# Fitting an antibody to the strands and charges of a DUF2442 protein

How can one antibody satisfy both flat β-strands and a patch of mixed charge? That is the problem posed by this site on a DUF2442 domain-containing protein from Eubacteriales. Strands offer backbone groups and shallow packing surfaces, while neighbouring acids and bases make opposing demands on any charge brought near them.

The target sequence: MKIRMVGTHWEGDDLSGIFLDITFSNEQTVLLPLTEKAHDLAFTELLEDDRICRPKTDGDRVYWVGGPSLSCAEILQMVRGNSG

The starting antibody Fv: VH: EVQLQQSGTVLARPGTSVKMSCKASGYIFTDYSIHWVKQRPGQGLEWIGSIDPRKGKTNYKQKFKGKAKLTAVTSASTAYMEVNSLTNEDSAVYYCTRSGYMHSLLHWGQGTLVTVSA VL: DIQMTQTTSSLSASLGDRVTIGCRASQDIKDWLNWYQQKPDGAVRLLIYYADELLSGVPSRFSGSGSGTHFSLTISNLEQEDIGTYFCHQSYSSVPTFGSGTKLEIK

A model of the two together, with the target as the first chain:
Amino acid sequence: MKIRMVGTHWEGDDLSGIFLDITFSNEQTVLLPLTEKAHDLAFTELLEDDRICRPKTDGDRVYWVGGPSLSCAEILQMVRGNSG
Amino acid sequence: EVQLQQSGTVLARPGTSVKMSCKASGYIFTDYSIHWVKQRPGQGLEWIGSIDPRKGKTNYKQKFKGKAKLTAVTSASTAYMEVNSLTNEDSAVYYCTRSGYMHSLLHWGQGTLVTVSA
Amino acid sequence: DIQMTQTTSSLSASLGDRVTIGCRASQDIKDWLNWYQQKPDGAVRLLIYYADELLSGVPSRFSGSGSGTHFSLTISNLEQEDIGTYFCHQSYSSVPTFGSGTKLEIK
Repeated sequence: MKIRMVGTHWEGDDLSGIFLDITFSNEQTVLLPLTEKAHDLAFTELLEDDRICRPKTDGDRVYWVGGPSLSCAEILQMVRGNSG
Repeated sequence: EVQLQQSGTVLARPGTSVKMSCKASGYIFTDYSIHWVKQRPGQGLEWIGSIDPRKGKTNYKQKFKGKAKLTAVTSASTAYMEVNSLTNEDSAVYYCTRSGYMHSLLHWGQGTLVTVSA
Repeated sequence: DIQMTQTTSSLSASLGDRVTIGCRASQDIKDWLNWYQQKPDGAVRLLIYYADELLSGVPSRFSGSGSGTHFSLTISNLEQEDIGTYFCHQSYSSVPTFGSGTKLEIK
């Protein structure tokens, strides 16, 4: 299963109010809160320069140019933990 | 795939009301807002309002407050818009559309044509 | 409300051309600007969001630029399927608004 599309769903001013909106190759969608990353310096730095709003995908991961990445496995773990 | 299927063409008389529907599929209905957009013949797009289907919370452009009423039935994955006190100015195509990335309008219904005539 | 201005109401161009459609906001909207295509049959689709983010599945000959109050949509290597009306849209405020649209015809 691959990532077909990703974008940022914006609700607040910090990482706890920002979601990744991810569409997979089977057309399933996931709205993933970034709350687990609120204390991760790599992610908070993205917020300061607007990059958090511009996620990219190569099919296997979500990444930010010059920044961190999230694999499909990490994303699925975060979904299970959030729905928990 | 995400789909928004709108109800069919309405021919209506002035002073009546119309209620049109927008049935969503292919995603979790309560995760996204539904927006409504008006387009008069030969004119551009005009935002009417939005509804958060989880809470039923609505937001309207000022000119449509009291004119349009947005509702949603989560068990049916369907959003509704009712337009009251119809006049010729209400003759338009009405689109429903789902919120997407950065508050864009990502998925669009096919539109519902409403024609108001005596 | 934030007014979105598209001063060019229609454009006529040839296959293979590069066209640029402008959009201006009445106040600073940062990068909260989206572009939509409406086909002649009425179908509407998102092309570009957040000023310059190309939606997956939209051809790479479409690009967006600008920030603040001045924005543009560029279509390179114009194709027959690009016929339609193009709208800018601000999602900066709680009352989003559209530009009046620019109709693109292929001669």

Numbering runs sequentially along each chain. All structures and binding effects here are computed estimates that experiments would have to confirm. Each variant is compared with the parent sequence, the best design up to that point.

## CDR-L2 and CDR-H1

What happens with light-chain Y49G and Y50F, where the framework meets CDR-L2? Computed binding goes down sharply. In the parent, Y49 only grazes target V6 and G7, while Y50 hydrogen-bonds to target D50 and packs against D50, C53 and R54. The variant cannot be placed reliably on the target. Phenylalanine lacks the bonding hydroxyl and glycine removes a whole ring, so either could be responsible.

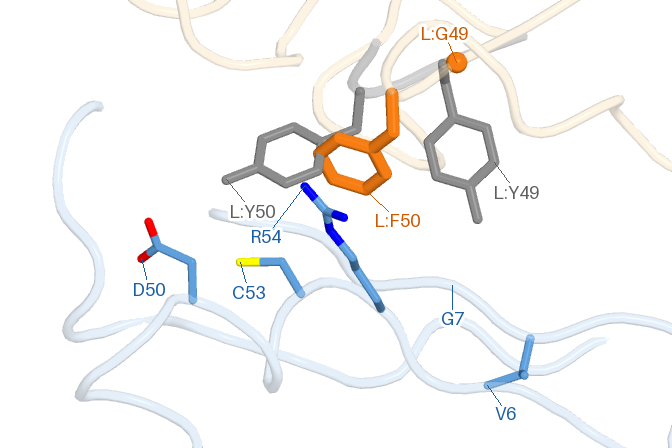
Light-chain Y49G and Y50F near target V6, G7, D50, C53 and R54, with old side chains gray, new ones orange and target residues blue. Here and below, any dashes link polar atoms that lie close in one sampled model; the text follows the consensus of the predictions, so the two can differ.

How do heavy-chain Y32F and light-chain S56T fare? The pair is predicted to be deleterious. Heavy-chain F32 loses the tyrosine's hydrogen bond to target D21 but packs on H9, D21 and L31. Light-chain T56 rests on target M5, as serine did. Heavy-chain G100 and Y101 even gain contacts with target H9 and M5, respectively, so the contacts give no clear explanation for the drop.

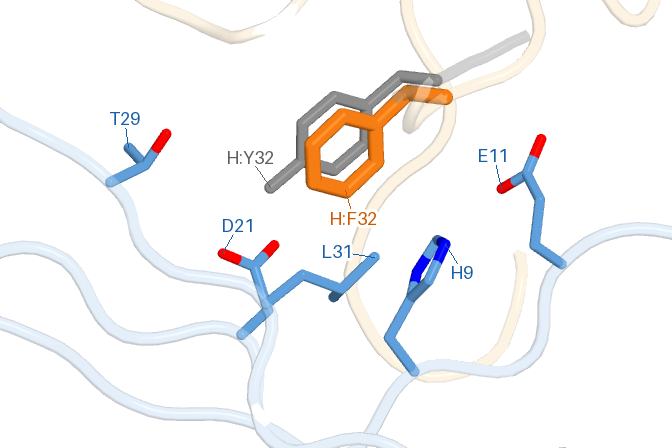
Heavy-chain Y32F with target H9, D21 and L31.

What about heavy-chain G26P, Y27R and D31N, all in CDR-H1? Computed binding falls a long way. G26 has no lasting target contact, and Y27 and D31 merely brush target T29 and L31. No dependable complex emerges for the variant. Such light contacts explain little, though proline in place of flexible glycine might distort the loop.

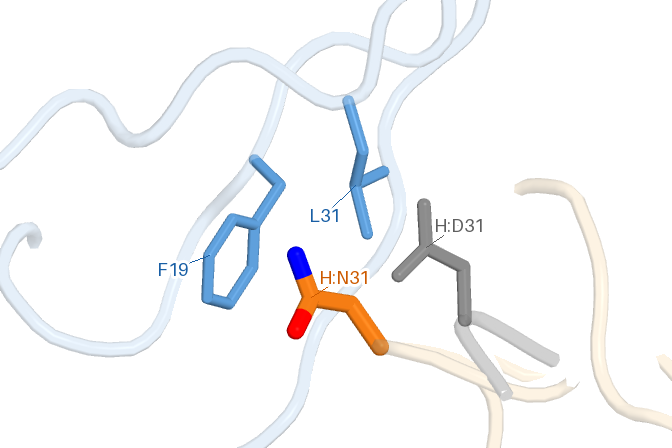
Heavy-chain D31N with target F19 and L31.

## CDR-H3 and the loops around it

What follows from heavy-chain D31G and G100L? They are predicted to be strongly deleterious, and the binding arrangement becomes uncertain. In the parent, D31 skims target L31 and G100 skims target H9. Glycine fits spaces and backbone angles that leucine cannot, so G100L may disturb CDR-H3, although D31G could also contribute.

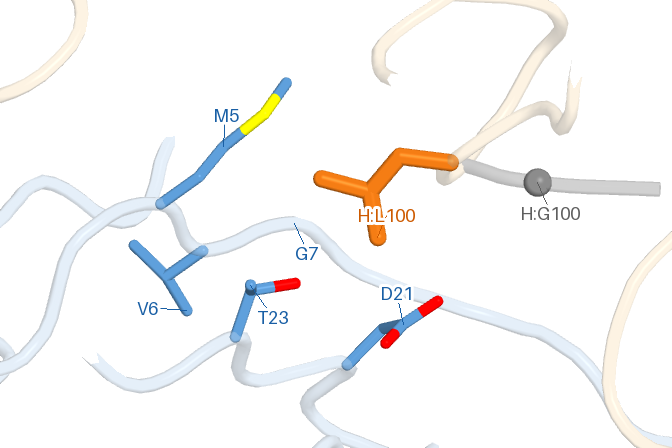
Heavy-chain G100L with target M5, V6, G7 and D21.

How does CDR-H3 respond to heavy-chain Y101P, M102G and H107Y? Computed binding drops steeply, with no trustworthy complex. The parent's Y101 covers target V6, G7 and D21. M102 forms a backbone-to-backbone hydrogen bond with target T8 and packs on T8, W10 and C53, while H107 makes no steady contact. Proline and glycine plausibly strip away much of the loop's packing surface.

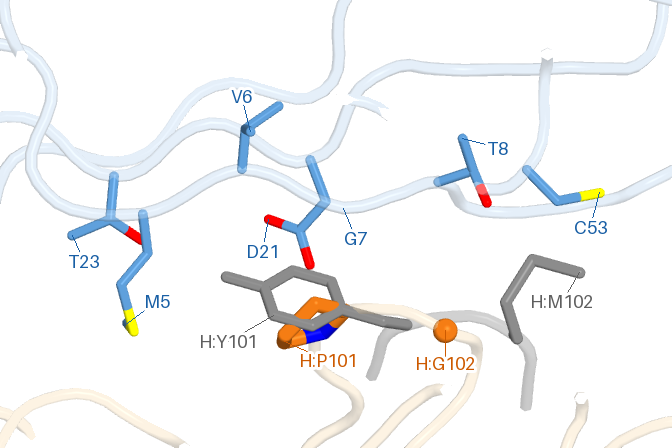
Heavy-chain Y101P and M102G with target V6, G7, T8, D21 and C53.

What do heavy-chain S99K and light-chain D52E do together? The predicted effect is severely deleterious. Heavy-chain S99 lies at the edge of target H9, and light-chain D52 forms a salt bridge with target R54. Glutamate keeps that negative charge, while lysine adds a positive one at the base of CDR-H3, where it may be hard to accommodate. The variant has no reliable placement to test this idea against.

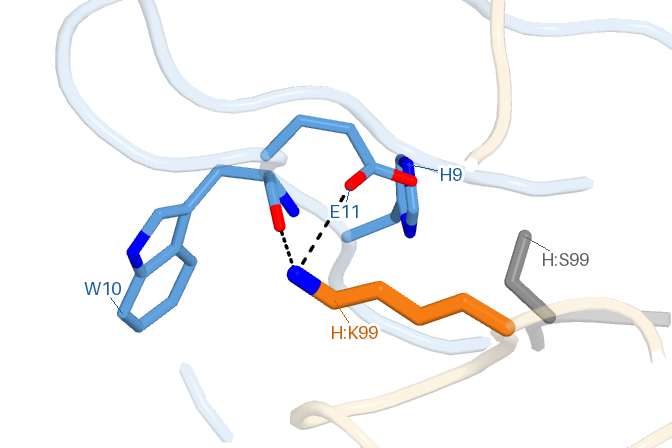
Heavy-chain S99K with target H9, W10 and E11.

Where does heavy-chain Y101S lead when joined by light-chain D31K and E53G? Computed binding goes far down, and the complex is left unresolved. Serine removes the ring lying over target V6 and G7. Light-chain D31 pairs with target R54 in the parent, despite sitting near the like-charged target D50, and light-chain E53 bridges target R54 and K56. Reversing one acid and removing the other probably suits this basic patch poorly.

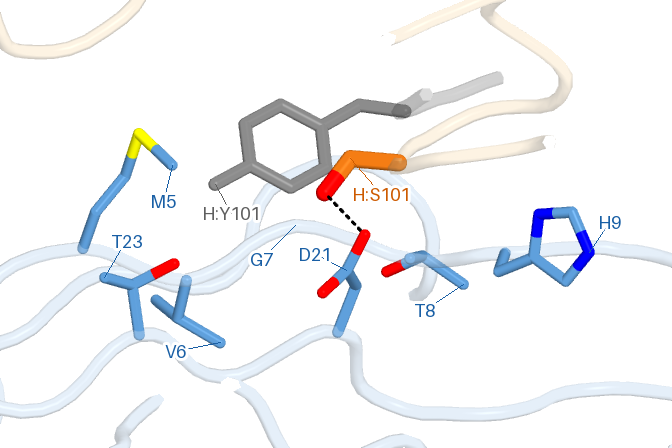
Heavy-chain Y101S with target V6, G7 and D21.

And if heavy-chain Y32L and G100N accompany light-chain D31K? This variant is also predicted to be highly deleterious, with no credible docking. Leucine cannot reproduce the hydrogen bond from heavy-chain Y32 to target D21, asparagine replaces the glycine beside target H9, and lysine turns a partner of target R54 into a like charge. Their separate costs are unknown.

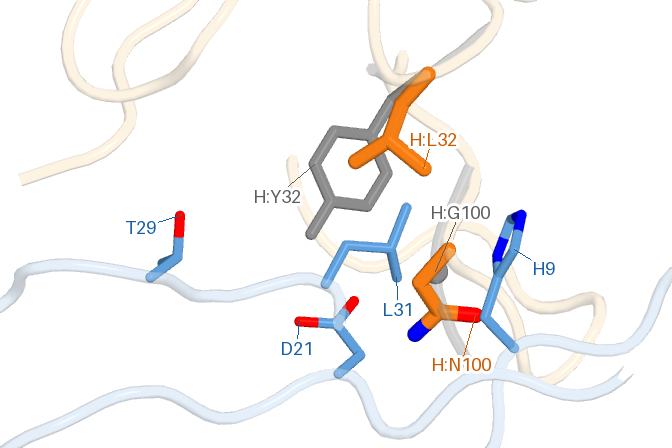
Heavy-chain Y32L and G100N laid onto the earlier design's pose, with target H9, D21, T29 and L31.

## The aromatic contacts and their polar neighbours

What comes of heavy-chain Y101F with light-chain Y50H? Computed binding goes down. Heavy-chain F101 keeps the packing on target V6, G7 and D21 and adds M5. Light-chain H50 retains only target R54, losing the hydrogen bond to D50 and the packing on D50 and C53. The shorter histidine therefore looks the likelier cause.

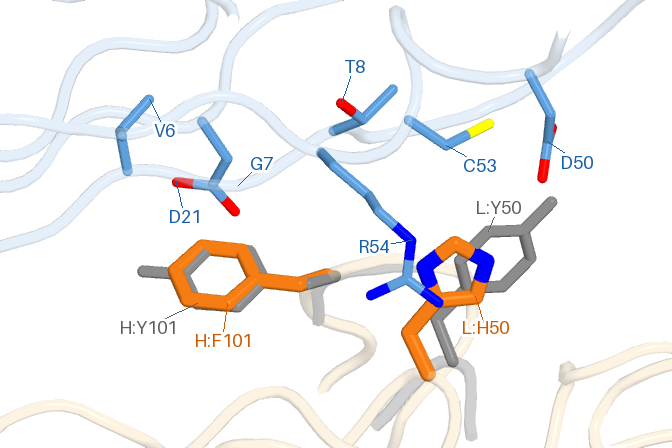
Heavy-chain Y101F and light-chain Y50H with target V6, G7, D21, D50, C53 and R54.

How do heavy-chain S99Q and Y101F combine with light-chain W32Y? They are predicted to be beneficial, and all three enter the parent sequence. Where serine hardly reached target H9, heavy-chain Q99 hydrogen-bonds to target E11 and the backbone of W10. Heavy-chain S33 also gains hydrogen bonds to E11, though heavy-chain D52 now sits near that like charge. Heavy-chain F101 again extends its packing to target M5, and light-chain Y32 packs on target W10 as tryptophan did. Glutamine's long, neutral amide plausibly suits this polar loop, but its effect is not isolated.

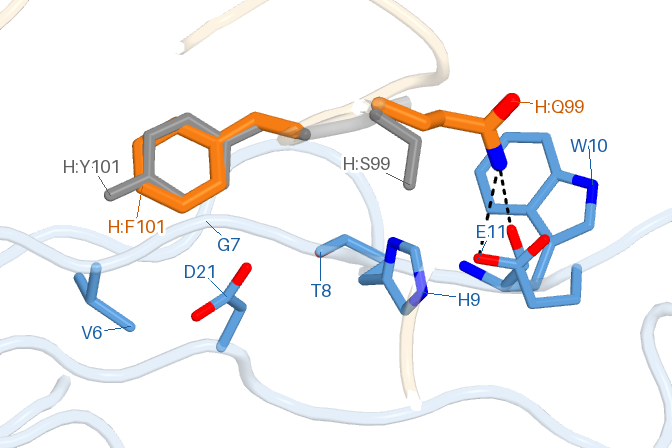
Heavy-chain S99Q and Y101F with target V6, G7, W10, E11 and D21.

What do heavy-chain D31L and R98I do to this new parent? Computed binding declines sharply. The new leucine packs on target L31 just as aspartate did, but I98 has no steady contact where arginine formed a salt bridge with target D21. Light-chain E53 gains packing on target R54, and heavy-chain D52 no longer crowds target E11. The lost salt bridge probably outweighs those gains.

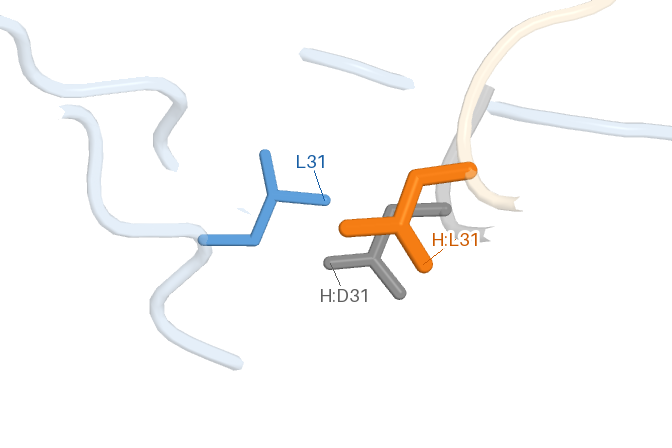
Heavy-chain D31L with target L31.

What is the effect of heavy-chain Y32H and light-chain D52F? Computed binding goes up, and both mutations are carried forward. Heavy-chain H32 keeps the packing on target H9 but gives up L31 and D21, including the hydrogen bond. Light-chain F52 trades a salt bridge with target R54 for packing against it. Light-chain Y50 gains a backbone hydrogen bond to R54, and light-chain E53 packs on it too. Arginine's flat guanidinium group suits aromatic neighbours, so a closer fit around R54 may explain the gain, though neither mutation is tested alone.

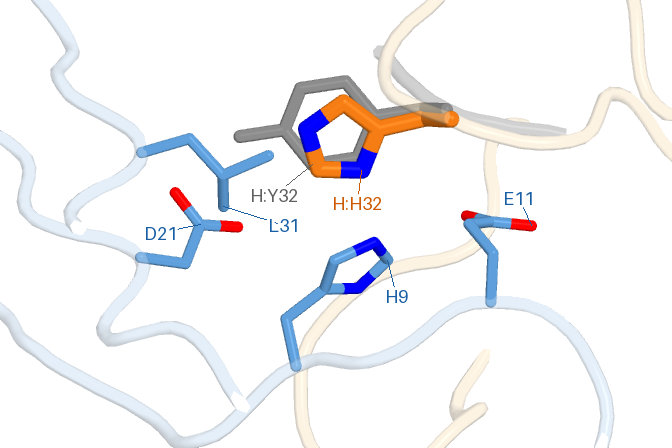
Heavy-chain Y32H with target H9, D21 and L31.

How do light-chain Y32M and Y49K perform? The prediction is strongly deleterious, and the complex cannot be modelled with confidence. Methionine replaces the ring against target W10, while lysine puts a charge where Y49 lightly touches target V6 and G7. Both light-chain Y49 variants fare badly, hinting at a supporting role for that ring, but each carries another mutation.

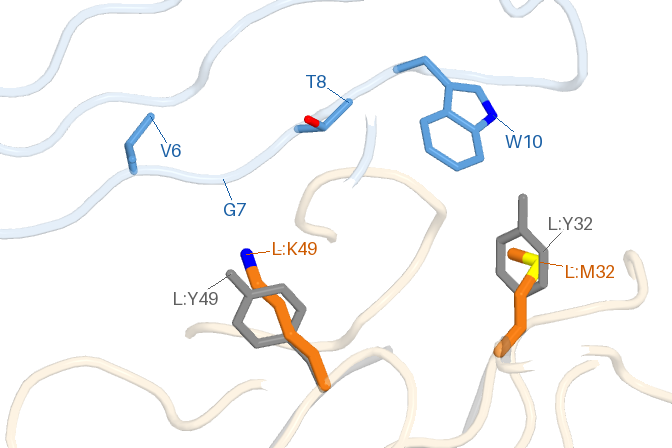
Light-chain Y32M and Y49K laid onto the earlier design's pose, with target V6, G7, T8 and W10.

## The CDR-H3 tip and the interface rim

What results from heavy-chain F101P and M102Q with light-chain F52D? Computed binding plunges, leaving no convincing placement. Proline removes the ring spanning target M5, V6, G7 and D21, and glutamine brings a polar amide to methionine's spot against target T8, W10 and C53. Light-chain F52D restores the starting aspartate, which was compatible with a modelled complex, so the CDR-H3 mutations are the stronger suspects.

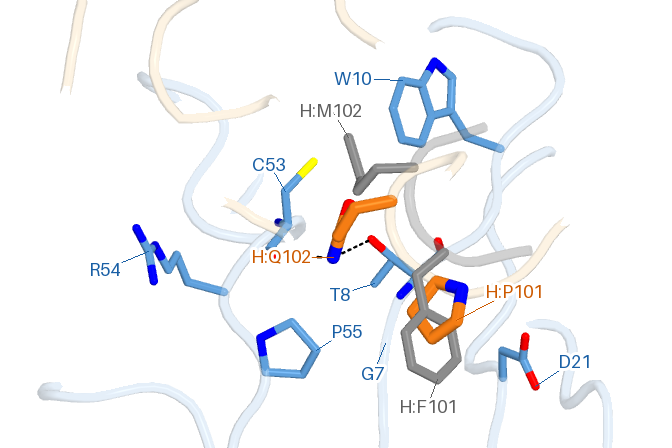
Heavy-chain F101P and M102Q with target G7, T8, W10, D21 and C53.

How does heavy-chain D31E work alongside light-chain Y50K and S56Y? The combination is predicted to be very deleterious. Light-chain K50 swaps a hydrogen bond for a salt bridge with target D50, but brings positive charge close to target R54. Light-chain Y56 packs on target R4 and M5 without serine's hydrogen bond to the R4 backbone. Heavy-chain E31 still touches target L31 but loses the backbone hydrogen bond to H9, and heavy-chain H32 and S33 let go of target H9 and E11. Repulsion and a loosened CDR-H1 may both contribute.

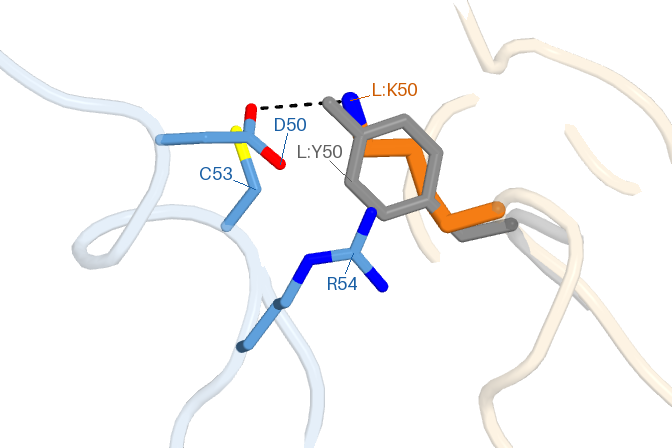
Light-chain Y50K with target D50, C53 and R54.

What happens with heavy-chain D31N, F101P and M102L? Computed binding goes down by a wide margin. L102 preserves methionine's contacts, but P101 touches only target G7, losing M5, V6 and D21. N31 keeps target L31 without the backbone hydrogen bond to H9, and heavy-chain H32 and S33 again lose target H9 and E11. Light-chain L55 picks up target M5, apparently too little to offset the missing ring and CDR-H1 contacts.

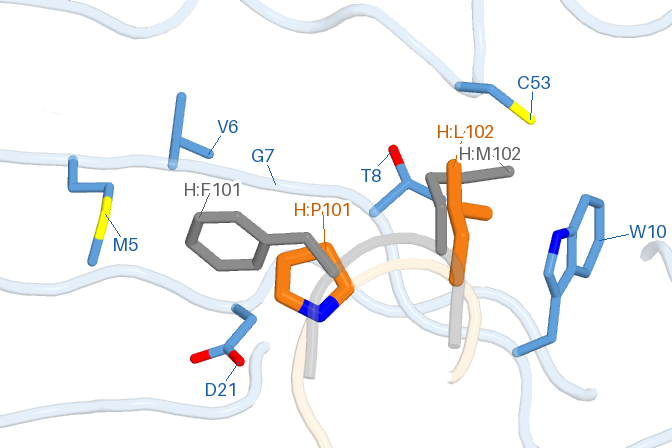
Heavy-chain F101P and M102L with target M5, V6, G7, T8, W10, D21 and C53.

## The whole interface

The best design carries heavy-chain Y32H, S99Q and Y101F with light-chain W32Y and D52F. Its interface is confidently modelled, and its computed binding exceeds that of the starting antibody.

Its sequence: VH: EVQLQQSGTVLARPGTSVKMSCKASGYIFTDHSIHWVKQRPGQGLEWIGSIDPRKGKTNYKQKFKGKAKLTAVTSASTAYMEVNSLTNEDSAVYYCTRQGFMHSLLHWGQGTLVTVSA VL: DIQMTQTTSSLSASLGDRVTIGCRASQDIKDYLNWYQQKPDGAVRLLIYYAFELLSGVPSRFSGSGSGTHFSLTISNLEQEDIGTYFCHQSYSSVPTFGSGTKLEIK

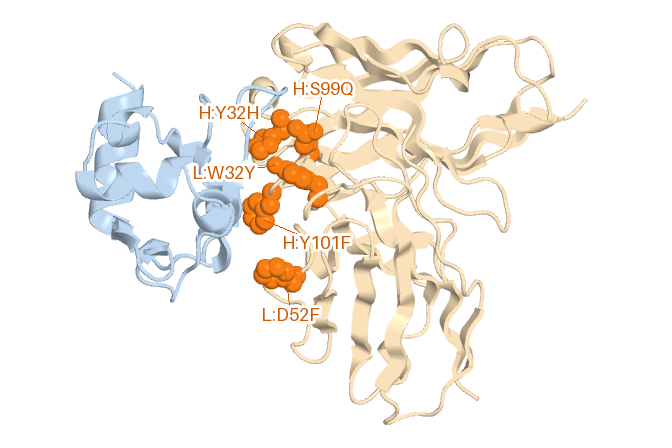
The whole final complex, with the target pale blue, the binder pale orange and side chains that differ from the start as orange spheres.

Along the target's strands, the predictions favor an aromatic ring at heavy-chain 101 over target M5, V6 and G7, and a hydrophobic side chain at heavy-chain 102, whose backbone pairs with target T8. Target W10 is met by heavy-chain H103 and a ring at light-chain 32. Target D21 pairs with heavy-chain R98, while target E11 takes neutral hydrogen-bond donors at heavy-chain 33 and 99.

At the mixed-charge patch, the predictions favor light-chain Y50, which reaches both target D50 and R54. They also favor acids at light-chain 31 and 53 for the basic residues there, with phenylalanine at light-chain 52 packing against target R54.

Because mutations always come in groups, the warnings are tentative. The predictions argue against proline or serine at heavy-chain 101, replacing heavy-chain R98, G100 or light-chain Y49, and placing lysine beside target R54. Heavy-chain D31 also looks worth keeping, since every variant that changes it has much lower computed binding.